# Editing a minibinder against a Hoeflea Hpt domain

A histidine on a helix marks one edge of this site on the Hpt domain-containing protein from Hoeflea. Beside it lie small side chains, then a hydrophobic patch bordered by arginines, and farther off an N-terminal loop.

Target sequence: MASYTPNASASQELPQAALDRIAELRRLFIERSDANLLQIRKLLELREVSGGSREKDGELIKLAHSLAGASALFGFPAQGEAAFNAETLLRSPGYSEAEFARVFRDLIGRLSALN

Starting binder: DKKFEKILEKLRKKLIKKASNGISESVVEELIELIDQIESGYKKMPGAIKKIFYKKMKGVEAEIEKALESPEDPEEIIVAALVDIMEDMFEAMA

Predicted structure:
């Protein structure tokens, strides 16, 4: 009766099954982010070879849009903001090449730092 | 955005209240972190997708409120509901 019996199962952490689900989602997010970084690099190379053609901006918009939402969801707000800024830039009429370079350098730097 | 945020604020208040009565403070802090992540993801969604997730979040709110009134351990139900909507959000952002 006098002994202390802590209630460990109810008290201190989320259930292990939930922690496993959250960890798997983060792993899938990192995997998707790495794949998106690769695609962004390919599109930027094509843009450079073409002398700055904006023909593929629609594909860059899709990648940036996906990254912005997923990055915010998984606790990478700086990456999410960089992706949102990239999408916003590409949707604006008449963006400058200097703006494009700055925005995509920032986004690529953040994506690369993820791993 | 304001209606979704009001749902999340109501849930945060209810979870904080439960921290003194049946759910540990550390678990409540983790649940609130999940809610913060859901809010951040929602804010980055297009308007049509936001409407879908507003409806889903109302369902999640009702499920969590019911769980908090139950004599059973509500933690598993609450976290499952939050993780379920996070999974749906991640899939929607593909």
């Amino acid at each position: 009766m006098a002994s202390y019996t802590p209630n460990a199962s109810a008290s201190q952490e989320l259930p292990q099954a939930a922690l496993d689900r959250i960890a798997e989602l983060r792993r899938l997010f990192i995997e998707r982010s790495d794949a998106n970084l690769l695609q962004i690099r390919k599109l930027l190379e094509l843009r450079e070879v073409s002398g700055g053609s904006r023909e593929k901006d629609g594909e860059l918009i899709k990648l940036a849009h996906s990254l912005a939402g997923a990055s915010a969801l998984f606790g990478f707000p700086a990456q999410g903001e960089a992706a949102f800024n990239a999408e916003t830039l590409l949707r604006s009429p008449g963006y400058s090449e200097a703006e494009f370079a700055r925005v995509f350098r920032d986004l690529i730097g953040r994506l690369s730092a993820l791993n | 955005d304001k209606k979704f945020e009001k749902i999340l604020e109501k849930l945060r208040k209810k979870l904080i209240k439960k921290a003194s009565n049946g759910i540990s403070e550390s678990v409540v802090e983790e649940l609130i972190e999940l809610i913060d992540q859901i809010e951040s993801g929602y804010k980055k969604m297009p308007g049509a997708i936001k409407k879908i997730f507003y409806k889903k979040m109302k369902g999640v709110e009702a499920e969590i409120e019911k769980a908090l009134e139950s004599p059973e351990d509500p933690e598993e139900i609450i976290v499952a509901a939050l993780v379920d909507i996070m999974e749906d959000m991640f899939e929607a952002m593909a």

Every structure and every effect on binding here is a computational judgement, not a measurement. Edited residues always belong to the binder, and those they touch to the target. Each candidate is built on and compared with the current lead, initially the starting binder.

## Candidate 1: p.Glu30Gln/p.Ser40Ala

Glu30 rests on the target's Leu14, and Ser40 on Ala72. Predicted binding is essentially unchanged, so the lead stays. Both contacts persist, and Gln30 adds a hydrogen bond to the Gln12 backbone. Neither the charge nor the hydroxyl seems essential.

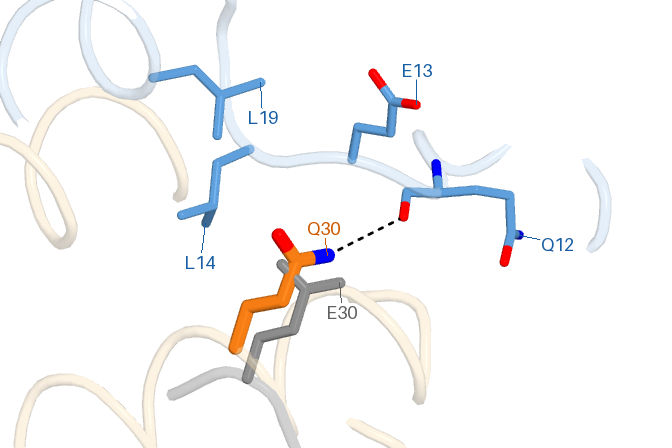
The p.Glu30Gln edit, old side chain gray and new orange, with target Gln12, Glu13 and Leu14 in blue. Here and below, any dashes link polar atoms that lie close in one sampled model; some don't hold up in repeat predictions, and the text doesn't count them.

## Candidate 2: p.Glu76Arg/p.Asp84Asn

Glu76 lies against the target's Pro15, while Asp84 forms a salt bridge with Arg21. The pair leaves predicted binding about the same and is dropped. Arg76 still meets Pro15, and Asn84 hydrogen-bonds to Arg21, perhaps enough when binder Glu87 also supplies a salt bridge.

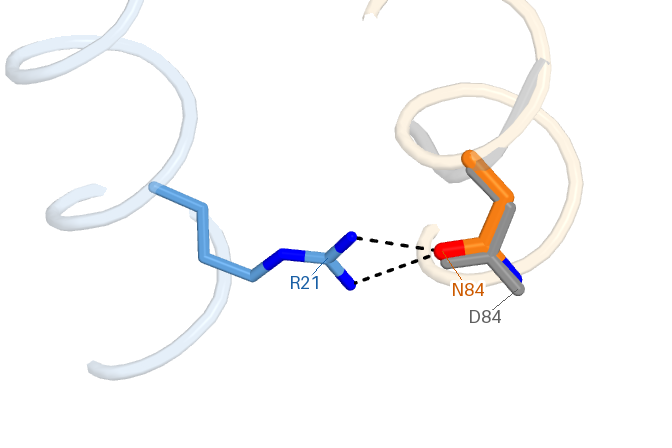
The p.Asp84Asn edit beside target Arg21.

## Candidate 3: p.Ala80Phe/p.Phe90Tyr

Ala80 grazes the target's Arg21; Phe90 sits among Leu25, Leu28, Phe29, Arg32, Ala70 and Phe74. Predicted binding is reduced. Phe80 reaches Pro15, Ala17 and Ala18, while Tyr90 hydrogen-bonds to Arg32 and the Leu28 backbone. Burying a hydroxyl may cost more than those bonds return, though bulk at 80 could also be responsible.

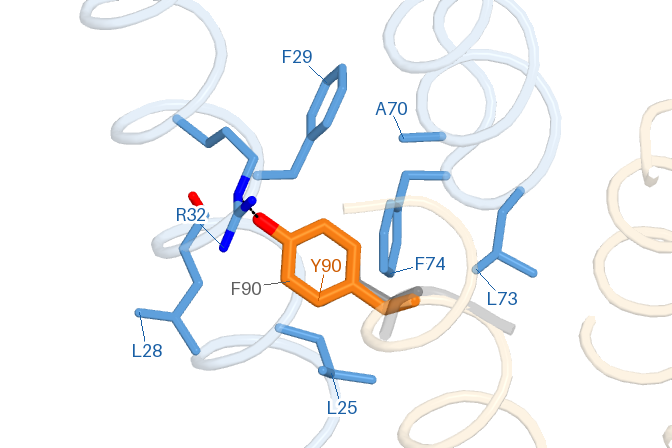
The p.Phe90Tyr edit among target Leu28, Phe29, Arg32 and Phe74.

## Candidate 4: p.Ser24Ala/p.Ile38Thr

Ser24, in a loop, hydrogen-bonds to the target's Ser11 backbone, and Ile38 brushes Leu73. Here predicted binding is greatly reduced, and the binder cannot be placed reliably. Losing the hydroxyl may release the target's loop, or threonine may destabilize the binder's second helix.

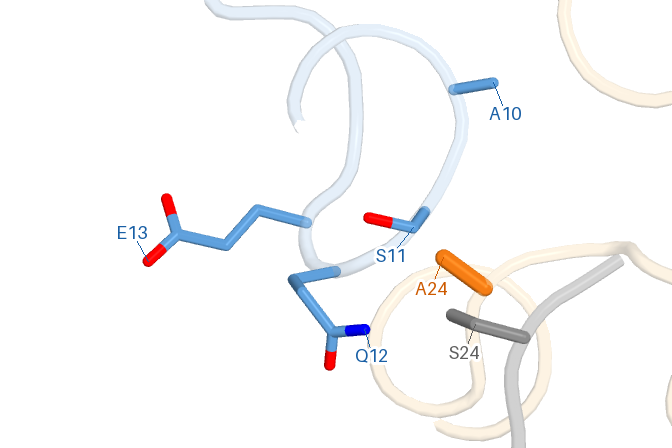
The p.Ser24Ala edit, laid onto the earlier design's pose, near target Ser11 and Gln12.

## Candidate 5: p.Leu31Phe/p.Met86Leu

Leu31 contacts the target's Leu14, and Met86 lightly touches Leu25 and Leu73. The edits reduce predicted binding. Phe31 keeps Leu14 and Leu86 settles against Leu73, so the contacts offer no clear explanation.

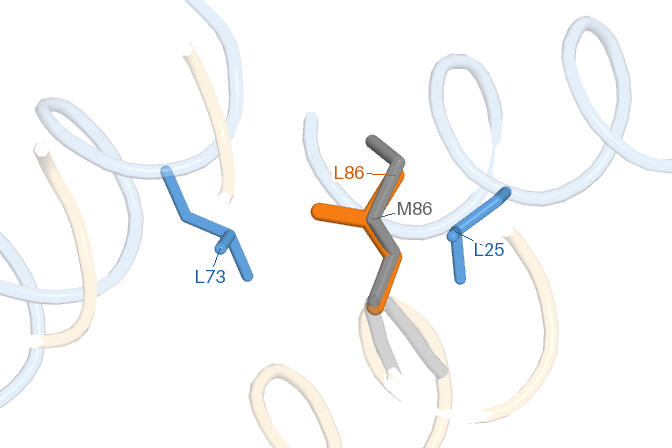
The p.Met86Leu edit with target Leu25 and Leu73.

## Candidate 6: p.Ser24Gly/p.Ser40Ile

Ser24 bonds to the target's Ser11 backbone, while Ser40 meets Ala72. Predicted binding is reduced. Ile40 retains Ala72, but Gly24 only skims Ala10. The missing hydrogen bond is a plausible cause, although isoleucine's bulk may contribute.

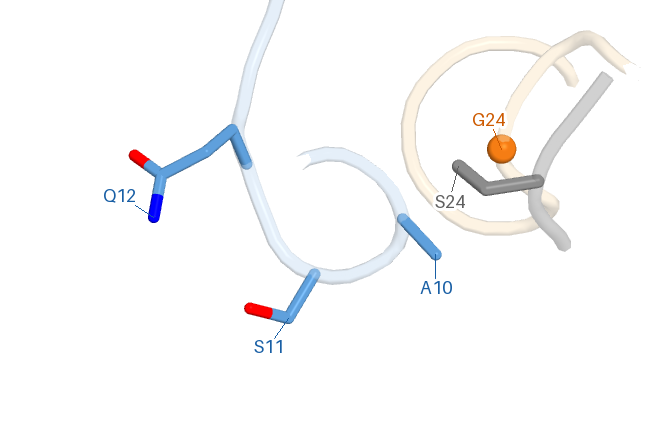
The p.Ser24Gly edit near target Ala10, Ser11 and Gln12.

## Candidate 7: p.Val27Glu/p.Ala94Leu

Val27 lies along the target's Gln12 and Glu13; the terminal Ala94 just reaches Arg32 and Ser66. The result is reduced predicted binding. Glu27 contacts Glu13 and Leu14, Leu94 leans on Arg32, and binder Phe90 loses its Leu25 contact and backbone hydrogen bond to Arg32. Either repulsion between glutamates or disturbance around Phe90 could account for this.

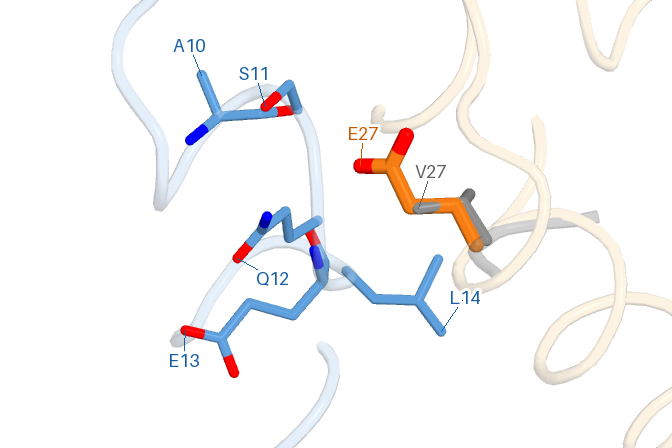
The p.Val27Glu edit alongside target Gln12, Glu13 and Leu14.

## Candidate 8: p.Val83Ile/p.Met93Phe

On the binder's fourth helix, Val83 touches the target's Arg21 and Ile22, and Met93 covers Gly69, Ala70 and Leu73. Predicted binding is improved, making this the current lead. Ile83 additionally reaches Ala18, while Phe93 lies over Gly69 and Ala70 and keeps a backbone hydrogen bond to Ser66. Isoleucine probably fills spare room, and glycine leaves a flat surface suited to a ring, but neither edit is tested alone.

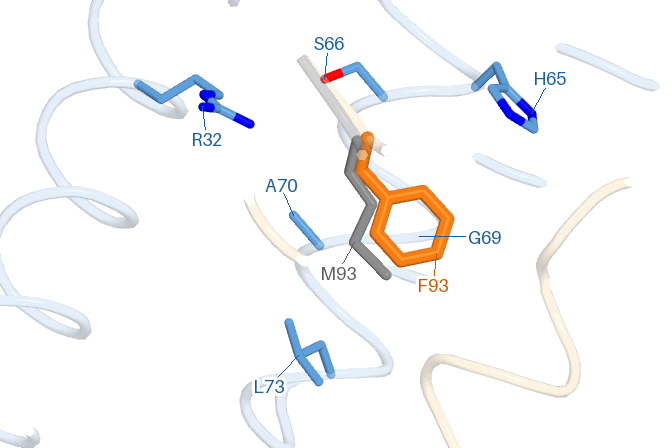
The p.Met93Phe edit with target Ser66, Gly69, Ala70 and Leu73.

## Candidate 9: p.Gly41Val/p.Met86Ser

Gly41 and Met86 both skirt the target's Leu73, with Met86 also near Leu25. Predicted binding is sharply reduced, and no dependable arrangement of the complex emerges. Valine may crowd a close approach between helices, or serine may remove hydrophobic support.

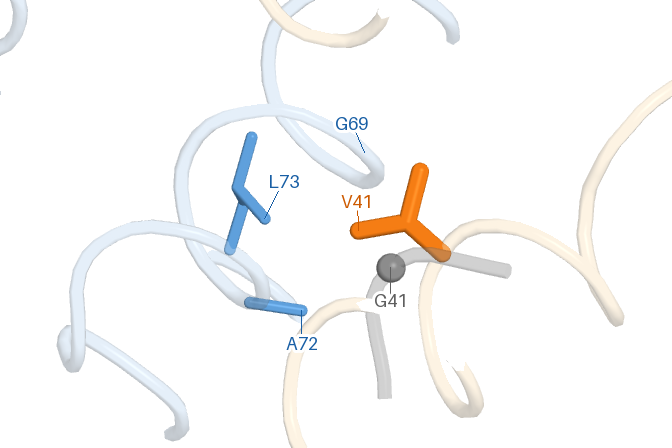
The p.Gly41Val edit near target Gly69, Ala72 and Leu73.

## Candidate 10: p.Ser40Lys/p.Met86Phe

Ser40 sits against the target's Ala72, and Met86 at the fringe of Leu25 and Leu73. This pair greatly reduces predicted binding. Phe86 engages Ile22, Leu73 and Phe74, but Lys40 finds no stable partner, and the binder shifts, losing its hydrogen bonds to the Ser11 and Gln12 backbones. The larger side chains may lever it out of position.

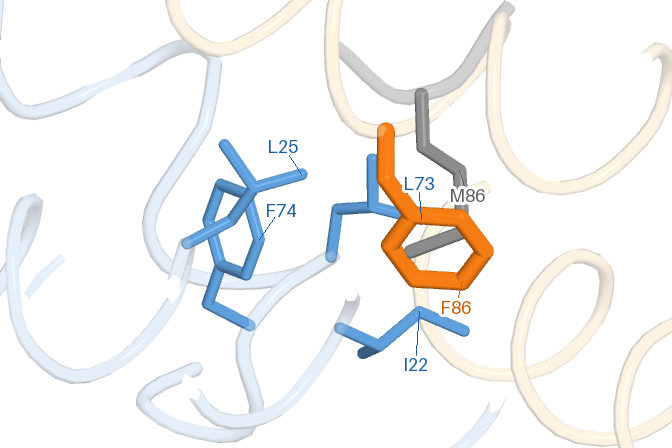
The p.Met86Phe edit among target Ile22, Leu73 and Phe74.

## Candidate 11: p.Gln37Asn/p.Lys44Arg

On the second helix, Gln37 contacts the target's Leu73, and Lys44 spans Gly69 and Ala72. With these edits predicted binding is improved, and both join the current lead. Asn37 keeps Leu73, Arg44 contacts Gly69 and Phe84, and binder Phe93 now meets His65. Arginine's flat guanidinium group may suit the aromatic Phe84, though the gain could also come from Asn37.

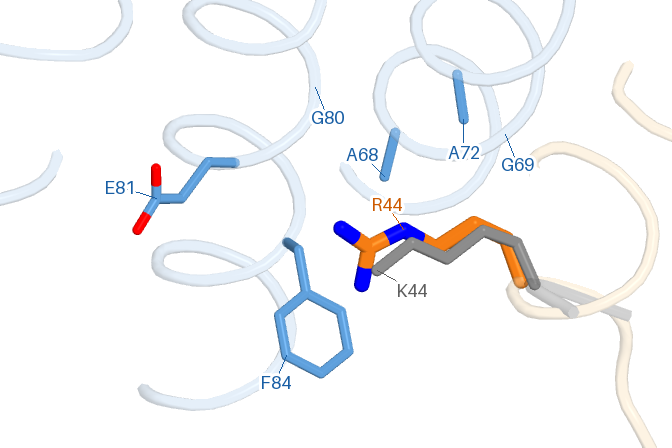
The p.Lys44Arg edit with target Gly69, Ala72 and Phe84.

## Candidate 12: p.Gly41Ala/p.Ala94Ser

Gly41 makes glancing contact with the target's Gly69, Ala72 and Leu73, as Ala94 does with Arg32 and Ser66. Predicted binding is about level, and the lead stands. Ala41 rests on Leu73, Ser94 remains peripheral, and binder Ser40 loses Ala72. A methyl group apparently fits at 41.

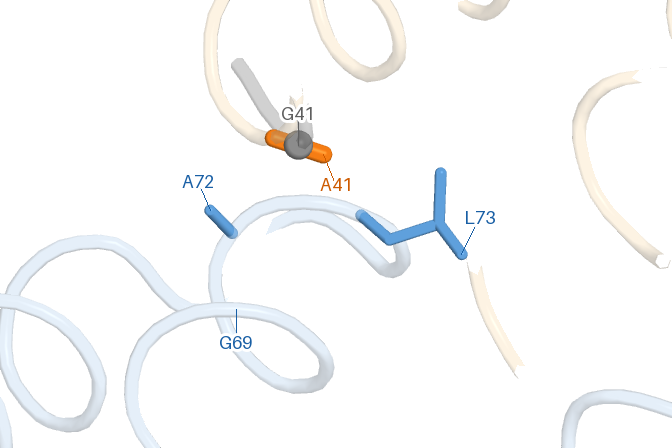
The p.Gly41Ala edit beside target Gly69, Ala72 and Leu73.

## Candidate 13: p.Ser26Leu/p.Pro46Asp

Ser26 hydrogen-bonds to the target's Gln12 backbone, and Pro46 abuts His65. Predicted binding is effectively unchanged, and neither edit is kept. Both replacements only graze those partners, suggesting that the original contacts contribute little.

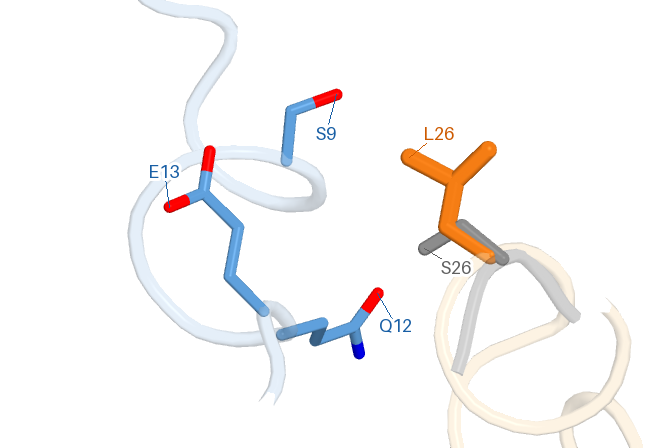
The p.Ser26Leu edit near target Ser9, Gln12 and Glu13.

## Candidate 14: p.Arg44Met/p.Phe90Leu

Arg44 touches the target's Gly69 and Phe84; Phe90 nestles among Leu28, Phe29, Arg32, Ala70 and Phe74. Predicted binding is strongly reduced. Met44 trades Phe84 for Ala68, and Leu90 gains Leu25 but gives up Leu28, Phe29 and Ala70. Leucine probably underfills the pocket, and losing arginine may add to the cost.

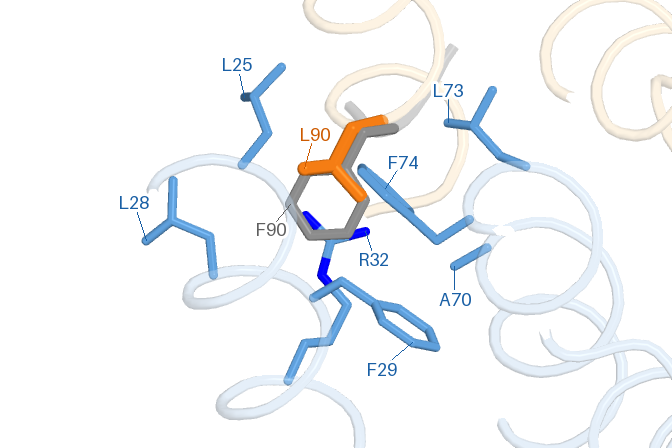
The p.Phe90Leu edit among target Leu25, Leu28, Phe29 and Phe74.

## Candidate 15: p.Glu25Pro/p.Ala80Asn

Glu25 has no consistent partner, and Ala80 scarcely reaches the target's Arg21. Predicted binding stays much the same, leaving the lead in place. Pro25 remains out of steady contact, while Asn80 hydrogen-bonds to Arg21, perhaps merely replacing water.

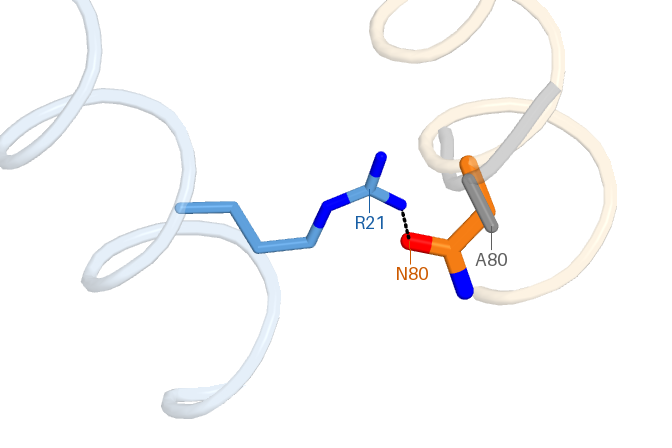
The p.Ala80Asn edit beside target Arg21.

## Candidate 16: p.Val27Ala/p.Glu30Gln

Val27 contacts the target's Gln12 and Glu13, and Glu30 meets Leu14. Predicted binding is nearly unchanged, so the pair is set aside. Ala27 touches Glu13 and Leu14, and Gln30 keeps Leu14. Binder Ser24 and Ser26 lose their original hydrogen bonds, but new ones from binder Gly22 and Ser24 to Gln12 appear to compensate.

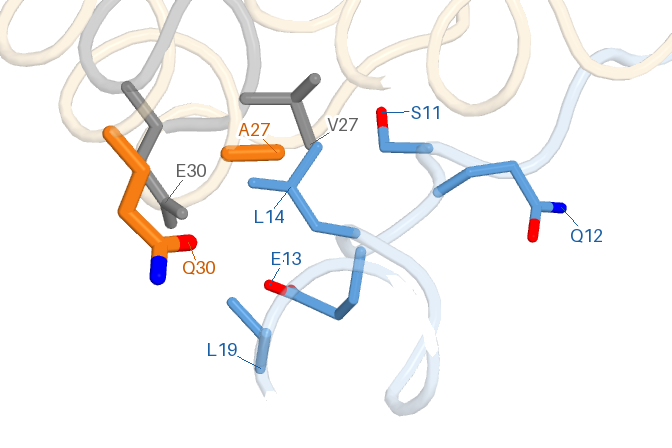
The p.Val27Ala/p.Glu30Gln edits along target Gln12, Glu13 and Leu14.

## Candidate 17: p.Val27Ala/p.Ser40Ala

Val27 borders the target's Gln12 and Glu13, while Ser40 rests on Ala72. There is no appreciable change in predicted binding, and the lead holds. Ala27 meets Glu13 and Leu14, and Ala40 retains Ala72. Binder Ser24 now bonds to Gln12 and Glu13, and Ser26 to Glu13, suggesting that the target's loop accepts alternative pairings.

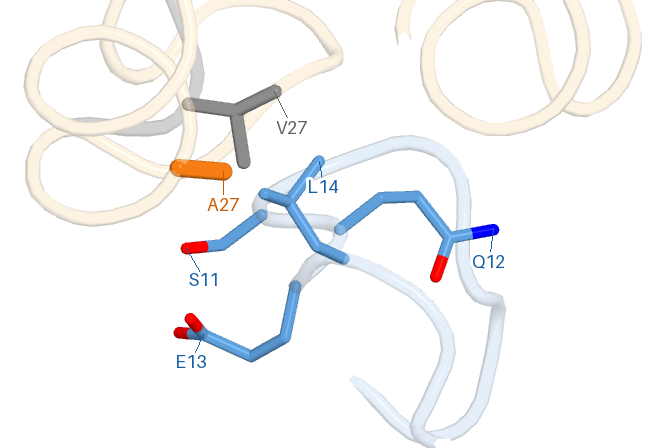
The p.Val27Ala edit near target Gln12, Glu13 and Leu14.

## The final design and what the target favors

The best design by predicted binding is candidate 11, carrying p.Gln37Asn/p.Lys44Arg/p.Val83Ile/p.Met93Phe, and its interface is modelled with confidence.

Final sequence: DKKFEKILEKLRKKLIKKASNGISESVVEELIELIDNIESGYKRMPGAIKKIFYKKMKGVEAEIEKALESPEDPEEIIVAALIDIMEDMFEAFA

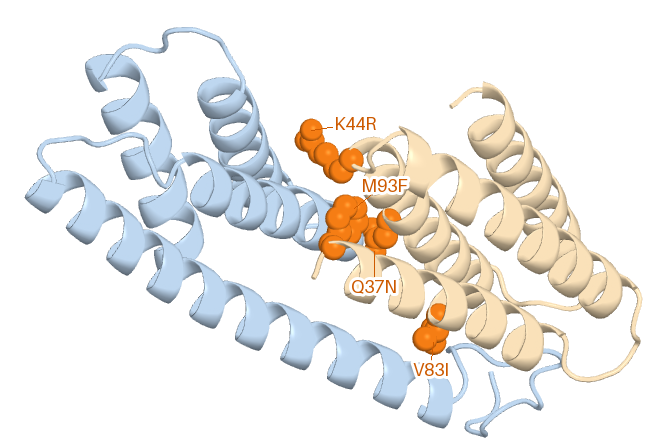
The final complex, target pale blue and binder pale orange, with side chains that differ from the start as orange spheres.

The predictions favor a hydrophobic face on the binder's fourth helix: Phe90 in the pocket around the target's Phe29 and Phe74, Phe93 over Gly69 and His65, and Ile83 against Ala18 and Ile22. On the second helix, they favor Asn37 beside the target's Leu73 and Arg44 reaching Phe84. Because the edits come in pairs, each individual preference is an inference.

Binder Ser24, which hydrogen-bonds to the target's loop, and the flexible Met86 beside Leu73 look worth keeping, since every candidate replacing either has reduced predicted binding. Binder positions 40 and 41 seem best kept small, with alanine tolerated. Tyrosine or leucine at 90 appears best avoided, as does glutamate at 27 combined with leucine at 94. Extra polar contacts from binder positions 30 and 80 bring no evident predicted gain, so close fit against the target's helices looks the better priority.